User: On a bacterial DUF4442 domain-containing protein, the residue that catches my eye is a phenylalanine on a long helix, with leucines on one side and positively charged residues on the other. A 93-residue minibinder is modelled against that surface.
Target: MMNLEKNSFLSNLALRVFLRFKLPMIGYCSPKILTSNANKVDVLIPIKRKTKNHLKSMYFGALCVGADFSGGLLTLNIINKHKSKARLIFKDFQASFLKRALSDIRFTCSDHKTIEKGVLENLSKGVRVNFKIRVNAIDSSGEKVAVFDLTTSIK
Starting binder: DDESTLTARIRLRNDDDDDDEDRSLKVEAKHLQLFLQRNPDLFESFDEEEFEEFVESLAKLMSLFFKEVSFELEYKNPNGEPLSAKVTFKKDD

Computed backbone of the complex, before any changes:
């Protein structure tokens, strides 16, 4: 069996250093990458004093950070898979908050087919491409607490 | 002489023709170098494999944003084996 727990600690330490210097707002939420490849990203944001609102739920801004990071990371993974120089922005960002977020929250994005189609279209036609991706925010009991629809634009 | 030290040489590059971005990336790389060099205790219990894995993970994360990333780190412990790692990620054109 691979030493995933040992490797996970070293990878998370590296992530903390990286986020401190590249994406400090995301780093403030102390995210943990559970899965990251060209097919799927899973990110965990812990419920802590710094990610809570006054009602002891995860602050909606921290939920938005989780969606941003997970959707963006999957898109970047696929851009890099195809050795593209395209730059990513989110054209719009829609959130549905379905249930109070009272635990650590897992953010899952697996829309790799939609993203890959958009990246390949940008490469072949040299034009800006927009596509929608979905991030699901899931609590520790497996229930969906929020859904995010992100209109992604690459150029 | 009796203290652990870390030496870091980091290069971040995107586009050769953008002088403003290049200057900004040199500043960013220097700040990361200084942070690592000021915190040798992070590596106090590392073996060679762990040190290389940390450096590779950090460089891989940085490579999501840059055309070329180069990390050269060396950890010297007077009572233990020195550790070194050199990792480069470069996107093809």
């Amino acid at each position: 069996m691979m030493n995933l727990e040992k490797n996970s600690f070293l990878s998370n330490l590296a992530l903390r250093v990286f986020l401190r210097f590249k994406l400090p707002m995301i780093g403030y939420c102390s995210p943990k990458i559970l899965t990251s490849n060209a097919n799927k990203v899973d990110v965990l944001i812990p419920i802590k004093r710094k990610t809570k609102n006054h009602l002891k739920s995860m602050y909606f801004g921290a939920l938005c950070v989780g969606a941003d990071f997970s959707g963006g990371l999957l898109t970047l993974n696929i851009i890099n898979k195809h050795k593209s120089k395209a730059r990513l922005i989110f054209k719009d960002f829609q959130a549905s908050f379905l249930k109070r977020a009272l635990s650590d929250i897992r953010f899952t994005c697996s829309d790799h087919k939609t993203i890959e189609k958009g990246v390949l279209e940008n490469l072949s036609k040299g034009v800006r491409v927009n596509f929608k991706i979905r991030v699901n925010a899931i609590d520790s009991s497996g229930e969906k607490v929020a859904v995010f629809d992100l209109t992604t634009s690459i150029k | 002489d009796d203290e652990s030290t870390l030496t870091a040489r980091i290069r971040l590059r995107n586009d050769d023709d953008d002088d403003d971005e290049d200057r900004s990336l040199k500043v960013e790389a220097k700040h990361l170098q200084l942070f690592l060099q000021r915190n040798p205790d992070l590596f106090e219990s590392f073996d060679e494999e762990e040190f290389e894995e940390f450096v590779e993970s950090l460089a891989k994360l940085m490579s999501l944003f840059f055309k070329e990333v180069s990390f050269e780190l060396e950890y010297k412990n007077p009572n233990g084996e020195p550790l070194s790692a050199k990792v480069t990620f470069k996107k093809d054109d």
How does the binder meet that phenylalanine?

Reply: It is Phe18 of the target. In the starting model, the binder's helix 3 lays Leu58, Leu61, Met62 and Phe65 against it, while helix 1 covers Phe21 nearby. All structures and binding outcomes here are computed predictions, not laboratory findings.

User: Start with Glu50, on the binder's helix 3. If Glu50 to Ala were made, would you call the result a stronger or weaker binder?

Reply: Neither; predicted binding is comparable to before. Glu50 lies against the target's Lys6 and Leu10 and forms a salt bridge with Lys6. Ala50 keeps only Leu10, but the binder's Asp47 now pairs with Lys6, which may make up for the lost charge. The change isn't carried forward.

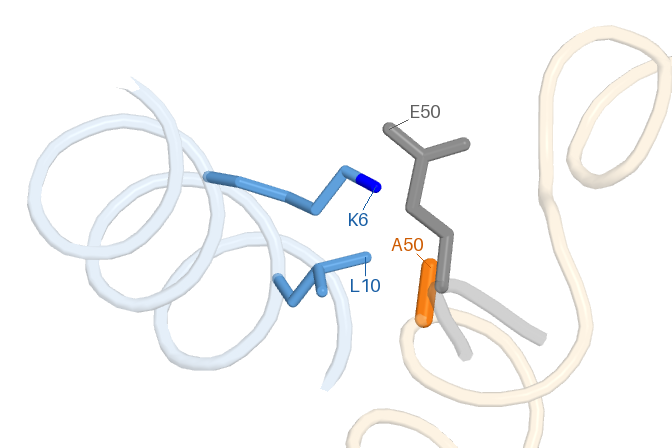
Glu50 to Ala, with the old side chain gray, the new one orange, and the target's Lys6 and Leu10 blue. Throughout, dashed lines are the polar contacts of just the one model drawn; some don't hold up in repeat predictions, and the text doesn't count them.

User: Next, helix 1. If Leu32 to Glu were made, would binding to the target suffer?

Reply: Yes, the model expects binding to suffer badly. Leu32 rests on the target's Phe21; with Glu32, no reliable binding pose is predicted. A likely reason is that a charged side chain is a poor partner for an aromatic ring. Leu32 stays.

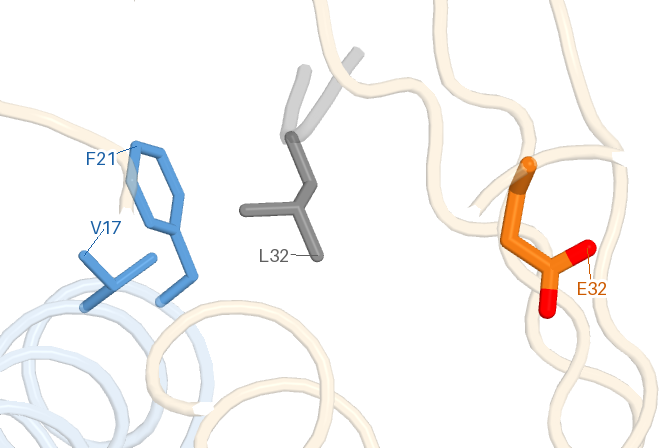
Leu32 to Glu, laid onto the earlier design's pose, near the target's Val17 and Phe21.

User: Lys91 is in the loop at the binder's C-terminal end. Predict the consequence of Lys91 to Phe for target engagement.

Reply: Probably much weaker engagement. Lys91 hydrogen-bonds to the target's Asn80, and the Phe91 candidate has no dependable pose. Losing one hydrogen bond seems too little to explain so large a drop, so the cause remains open. Lys91 is kept.

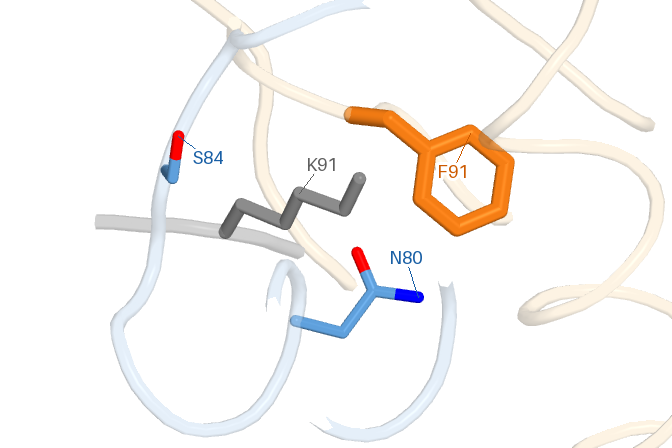
Lys91 to Phe, laid onto the earlier design's pose, near the target's Asn80 and Ser84.

User: Two residues on is the chain's last one. Tell me what Asp93 to Glu does to affinity for the target.

Reply: It leaves predicted affinity about unchanged. Asp93 has no lasting contact with the target, and Glu93 only grazes Lys85. The negative charge is the same in both, so little changes. The best design so far keeps Asp93.

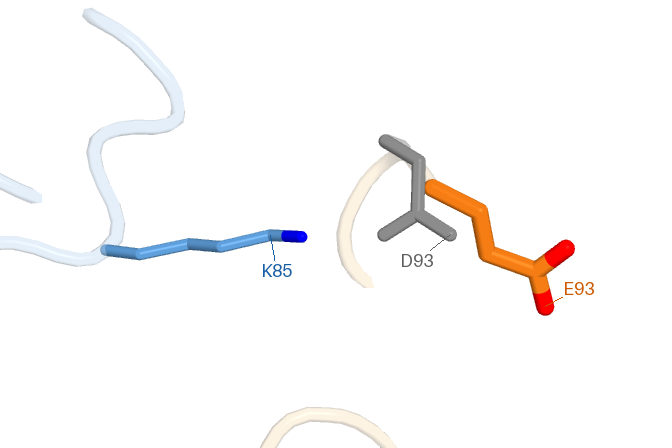
Asp93 to Glu, near the target's Lys85.

User: Back to helix 3, beside Phe18. I'd be much obliged if you could tell me whether Leu58 to Phe improves the affinity of this binder for the target.

Reply: No, predicted affinity drops. Leu58 sits against the target's Ala14, Val17 and Phe18, and Phe58 touches the same three. Elsewhere, the binder's Phe35 loses Phe21 while Glu28 gains it. The larger ring may disturb the neighbouring fit without adding contacts of its own. Leu58 remains.

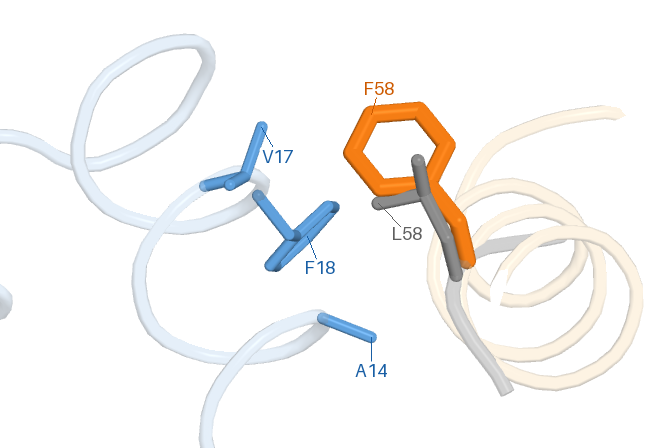
Leu58 to Phe, near the target's Ala14, Val17 and Phe18.

User: Suppose Leu58 to Glu is made together with Leu61 to Ile, one helical turn along. Is the result a stronger or weaker binder?

Reply: Far weaker, by prediction. Both leucines face the target's Ala14 and Phe18, with Leu58 also on Val17 and Leu61 on Leu15. The pair leaves no trustworthy pose. A charge at 58 looks ill suited to this greasy patch, but the two changes can't be separated. Neither is kept.

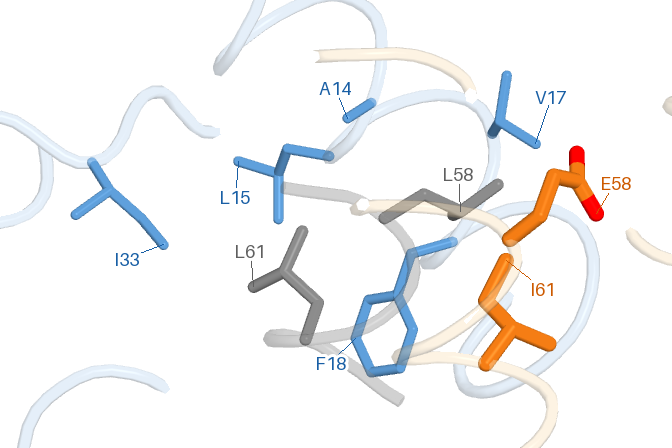
Leu58 to Glu and Leu61 to Ile, laid onto the earlier design's pose, near the target's Ala14, Leu15, Val17, Phe18 and Ile33.

User: Further along helix 3, if Leu64 to Gln and Phe65 to Met were made together, would binding suffer?

Reply: Yes, binding is predicted to suffer. Leu64 only brushes the target's Leu73, Leu76, Asn77 and Asn80, and Gln64 gains a hydrogen bond to Asn80. Phe65 covers Phe18, Lys22 and Leu23; Met65 loses Leu23. The binder's Glu28 picks up Lys22, while His31 lets go of Phe21. The new hydrogen bond evidently doesn't rescue the pair, and both original residues stay.

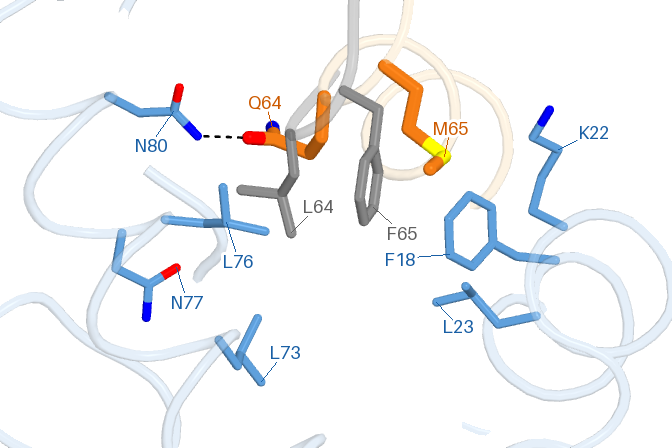
Leu64 to Gln and Phe65 to Met, near the target's Phe18, Lys22, Leu23, Leu73, Leu76, Asn77 and Asn80.

User: Near the start of helix 3 is Phe54. Predict the consequence of Phe54 to Val for target engagement.

Reply: Probably much weaker engagement. Phe54 packs against the target's Leu13 and Ala14; Val54 meets Leu10 and Leu13 instead. The binder's Phe46 gains Leu13 and Leu61 gains Leu4, but Glu53 loses Asn7. The smaller side chain probably fills the site less well. Phe54 stays.

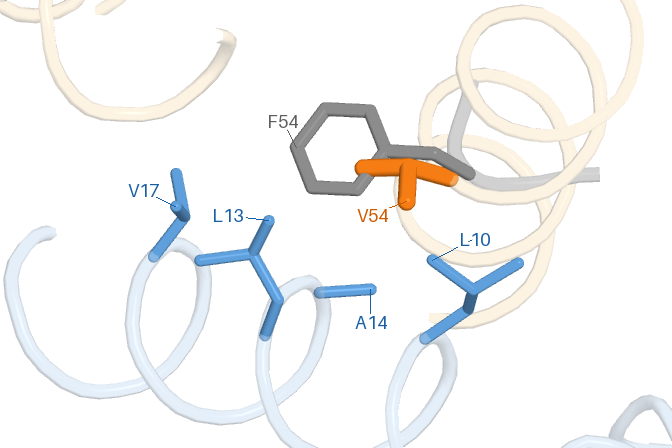
Phe54 to Val, near the target's Leu10, Leu13, Ala14 and Val17.

User: Tell me what Phe54 to Leu, paired with Glu50 to Asp, does to affinity.

Reply: It lowers predicted affinity sharply, with no reliable pose. Glu50 holds Lys6 and Leu10 on the target, and Phe54 holds Leu13 and Ala14. Since Ala50 was tolerated alone, the loss of the Phe54 ring is the likelier problem, though Asp50 was never tried by itself. Neither change is adopted.

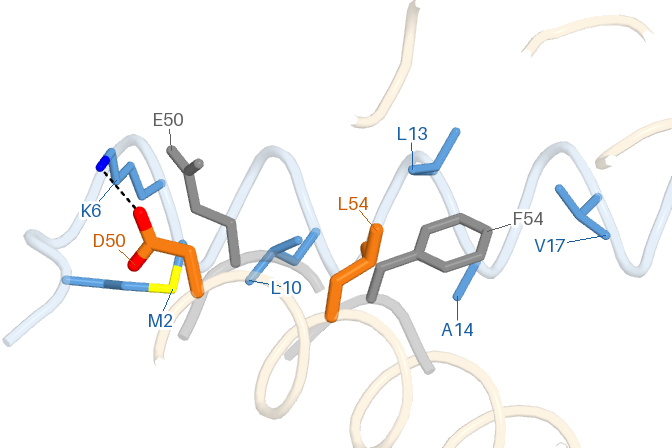
Phe54 to Leu and Glu50 to Asp, near the target's Met2, Lys6, Leu10, Leu13, Ala14 and Val17.

User: I'd be obliged to know whether Glu50 to Arg with Leu61 to His improves affinity.

Reply: No, predicted affinity drops steeply, and the pose can't be trusted. Arg50 would put a positive charge where Glu50 pairs with the target's Lys6, and His61 would put a polar ring where Leu61 meets Ala14, Leu15 and Phe18. Either could hurt; the pair doesn't say which. Both positions stay as they were.

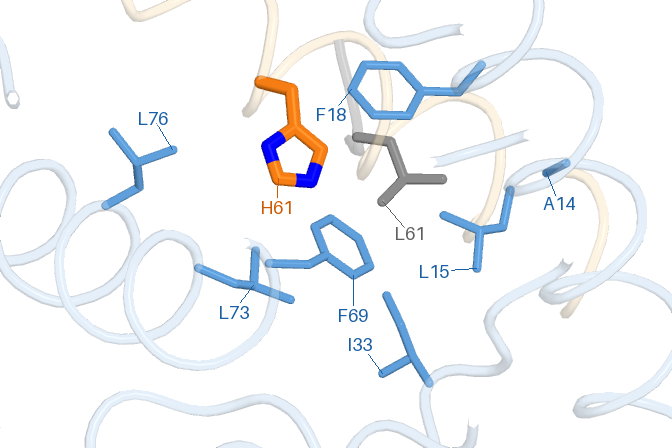
Leu61 to His, laid onto the earlier design's pose, near the target's Ala14, Leu15, Phe18, Ile33, Phe69, Leu73 and Leu76.

User: With Met62 to Glu and Leu64 to Tyr together, is the binder stronger or weaker?

Reply: Much weaker, the model suggests, again without a dependable pose. Met62 lies on the target's Phe18, and Leu64 skims Leu73, Leu76, Asn77 and Asn80. Glu62 would set a charge against an aromatic ring, a plausible fault, but Tyr64 may share the blame. The best design so far is unchanged.

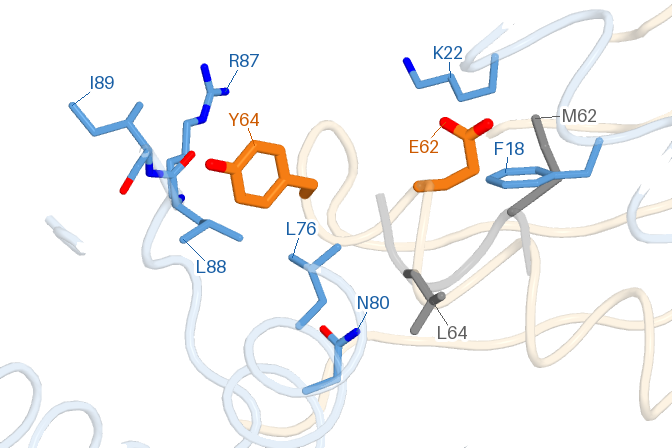
Met62 to Glu and Leu64 to Tyr, laid onto the earlier design's pose, near the target's Phe18, Lys22, Leu76, Asn80, Arg87, Leu88 and Ile89.

User: At the other end, in the N-terminal loop, would binding suffer from Glu3 to Asp?

Reply: No, it is predicted to hold about steady. Neither Glu3 nor Asp3 has a lasting contact with the target, and the charge is the same. Glu3 is retained.

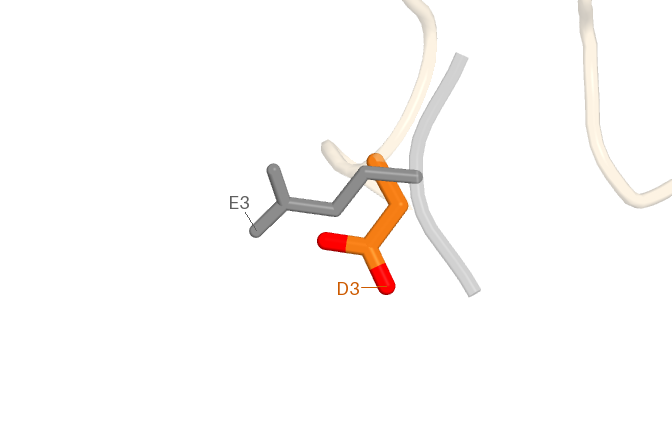
Glu3 to Asp, with no target residue close enough to be drawn.

User: Predict the consequence of Phe65 to Thr together with Asp92 to Ser, in the C-terminal loop.

Reply: Probably far weaker engagement, with no convincing pose. Phe65 covers the target's Phe18, Lys22 and Leu23, whereas Asp92 has no steady contact. Swapping a large ring for small, polar Thr is the likelier cause, but the pair leaves that unproven. Both changes are dropped.

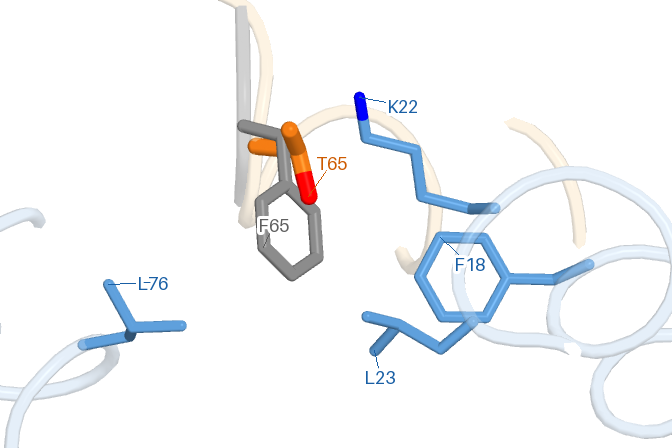
Phe65 to Thr, laid onto the earlier design's pose, near the target's Phe18, Lys22, Leu23 and Leu76.

User: Return to helix 1. Tell me what Leu32 to His does to affinity.

Reply: It lowers predicted affinity greatly. Leu32's contact with the target's Phe21 gives way to a candidate with no reliable pose, as with Glu32. Two polar replacements now fail in the model, which suggests the position wants a greasy side chain. Leu32 stays.

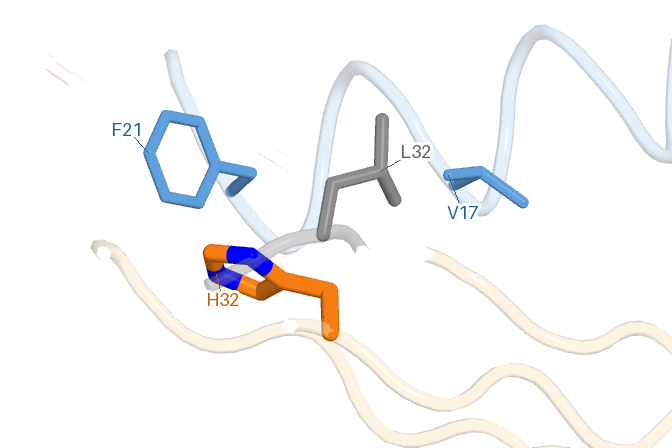
Leu32 to His, near the target's Val17 and Phe21.

User: Does Leu61 to Phe, made alone, improve affinity?

Reply: Yes, predicted affinity improves. Phe61 keeps Leu61's contacts with the target's Ala14, Leu15 and Phe18 and adds Met2, Leu4 and Ile33. The binder's Lys60 also reaches Met2, while Glu53 loses Asn7. A larger greasy surface probably suits this pocket. Phe61 is carried forward, and this candidate becomes the best design so far.

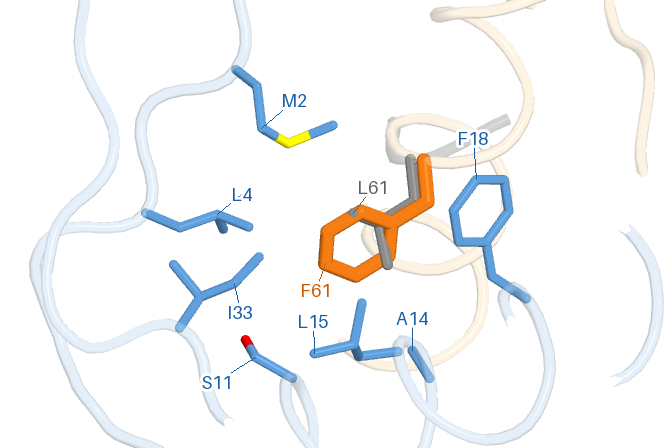
Leu61 to Phe, near the target's Met2, Leu4, Ser11, Ala14, Leu15, Phe18 and Ile33.

User: On that design, would Glu53 to Ile plus Phe54 to Ile give a stronger or weaker binder?

Reply: A far weaker one, by prediction, with no sound pose. Glu53 touches the target's Leu10, and Phe54 now covers Leu13, Ala14 and Val17. Losing the Phe54 ring fits the earlier Val54 result, but Ile53 can't be cleared. Neither change is kept.

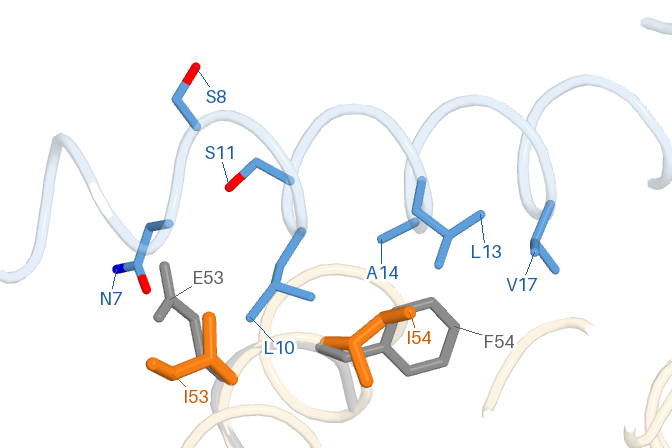
Glu53 to Ile and Phe54 to Ile, near the target's Asn7, Ser8, Leu10, Ser11, Leu13, Ala14 and Val17.

User: Would binding suffer from Leu36 to Trp, on helix 1, with Phe65 to Tyr?

Reply: Yes, severely, according to the model. Leu36 merely grazes the target's Val17, and Trp36 has no steady contact. Phe65 spans Phe18, Lys22, Leu23 and Leu76; Tyr65 keeps only the first two. The binder's Leu42 gains Leu13, but its Arg38 comes near the like-charged Arg20. The lost greasy contacts may matter, though the pair hides each change's share. Both are rejected.

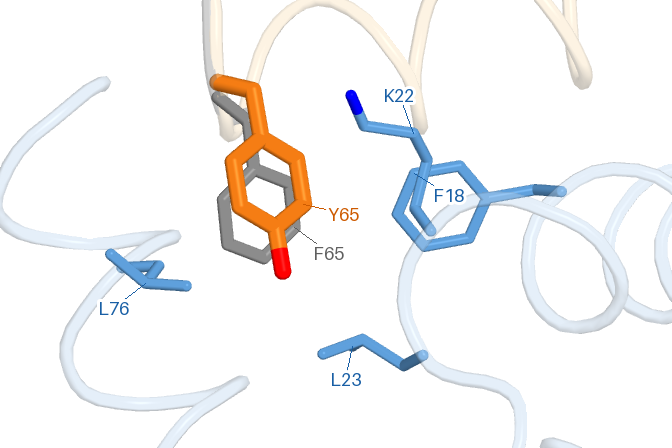
Phe65 to Tyr, near the target's Phe18, Lys22, Leu23 and Leu76.

User: Predict the consequence of Leu64 to Phe with Lys67 to Asp, in the strand after helix 3.

Reply: Probably stronger engagement. Leu64 touches the target's Met2 and Leu76; Phe64 covers Leu73, Leu76 and Asn80. Lys67 sits near like-charged Lys85, whereas Asp67 rests on Lys85 and forms a salt bridge with Arg87. The binder's Asn14 and Ser63 gain hydrogen bonds to Arg87 and Asn80, and Met62 reaches Lys22. Phe61 loses Leu4, and Lys91 loses its bond to Asn80. Reversing the charge at 67 plausibly helps, but Phe64's share is unknown. Both changes are carried forward.

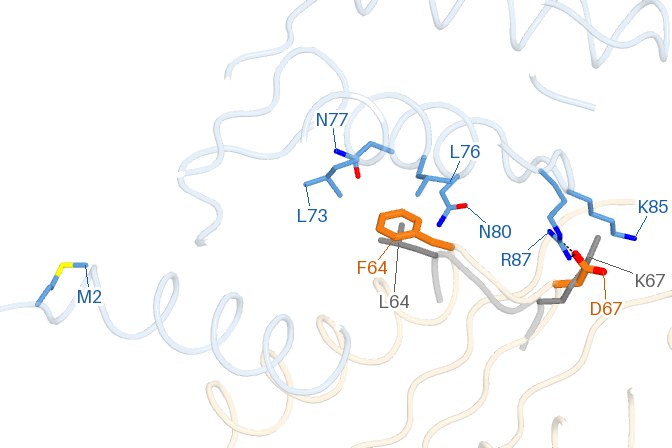
Leu64 to Phe and Lys67 to Asp, near the target's Met2, Leu73, Leu76, Asn77, Asn80, Lys85 and Arg87.

User: Which design finishes as the best?

Reply: That last one, predicted to bind better than the start. It carries Leu61 to Phe, Leu64 to Phe and Lys67 to Asp.
Final binder: DDESTLTARIRLRNDDDDDDEDRSLKVEAKHLQLFLQRNPDLFESFDEEEFEEFVESLAKFMSFFFDEVSFELEYKNPNGEPLSAKVTFKKDD

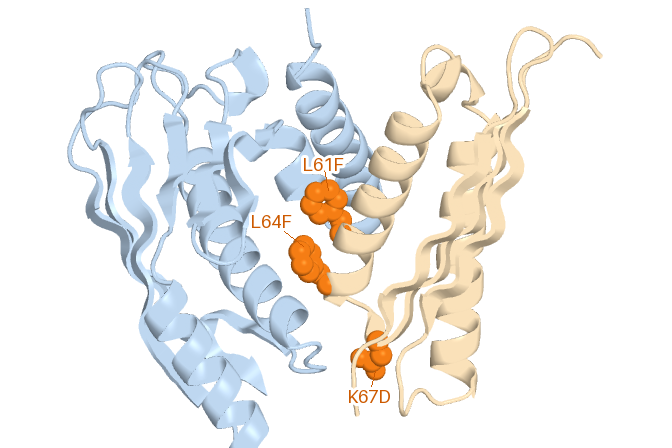
The whole final complex, target pale blue and binder pale orange, with the side chains that differ from the start as orange spheres.

User: So what does this target want from a binder?

Reply: The predictions favor a greasy helix 3 laid along the target's Leu10 to Leu23 stretch. Position 54 wants Phe: Val fails alone, and Leu and Ile fail in pairs. Position 58 favors Leu over Phe, and 61 favors Phe over Leu. Keep Phe at 65, since Met, Thr and Tyr all sit in losing pairs, though none was tested alone. On helix 1, position 32 needs a greasy residue such as Leu against Phe21; avoid Glu and His there.

Around the target's Lys85 and Arg87, acidic side chains look suitable, as Asp67 suggests. Phe64 is promising but untested without Asp67. Position 50 tolerates Ala, so its own salt bridge seems dispensable. Avoid Phe at 91, for reasons the contacts don't settle. Changes that keep the charge at 3 and 93 appear to matter little.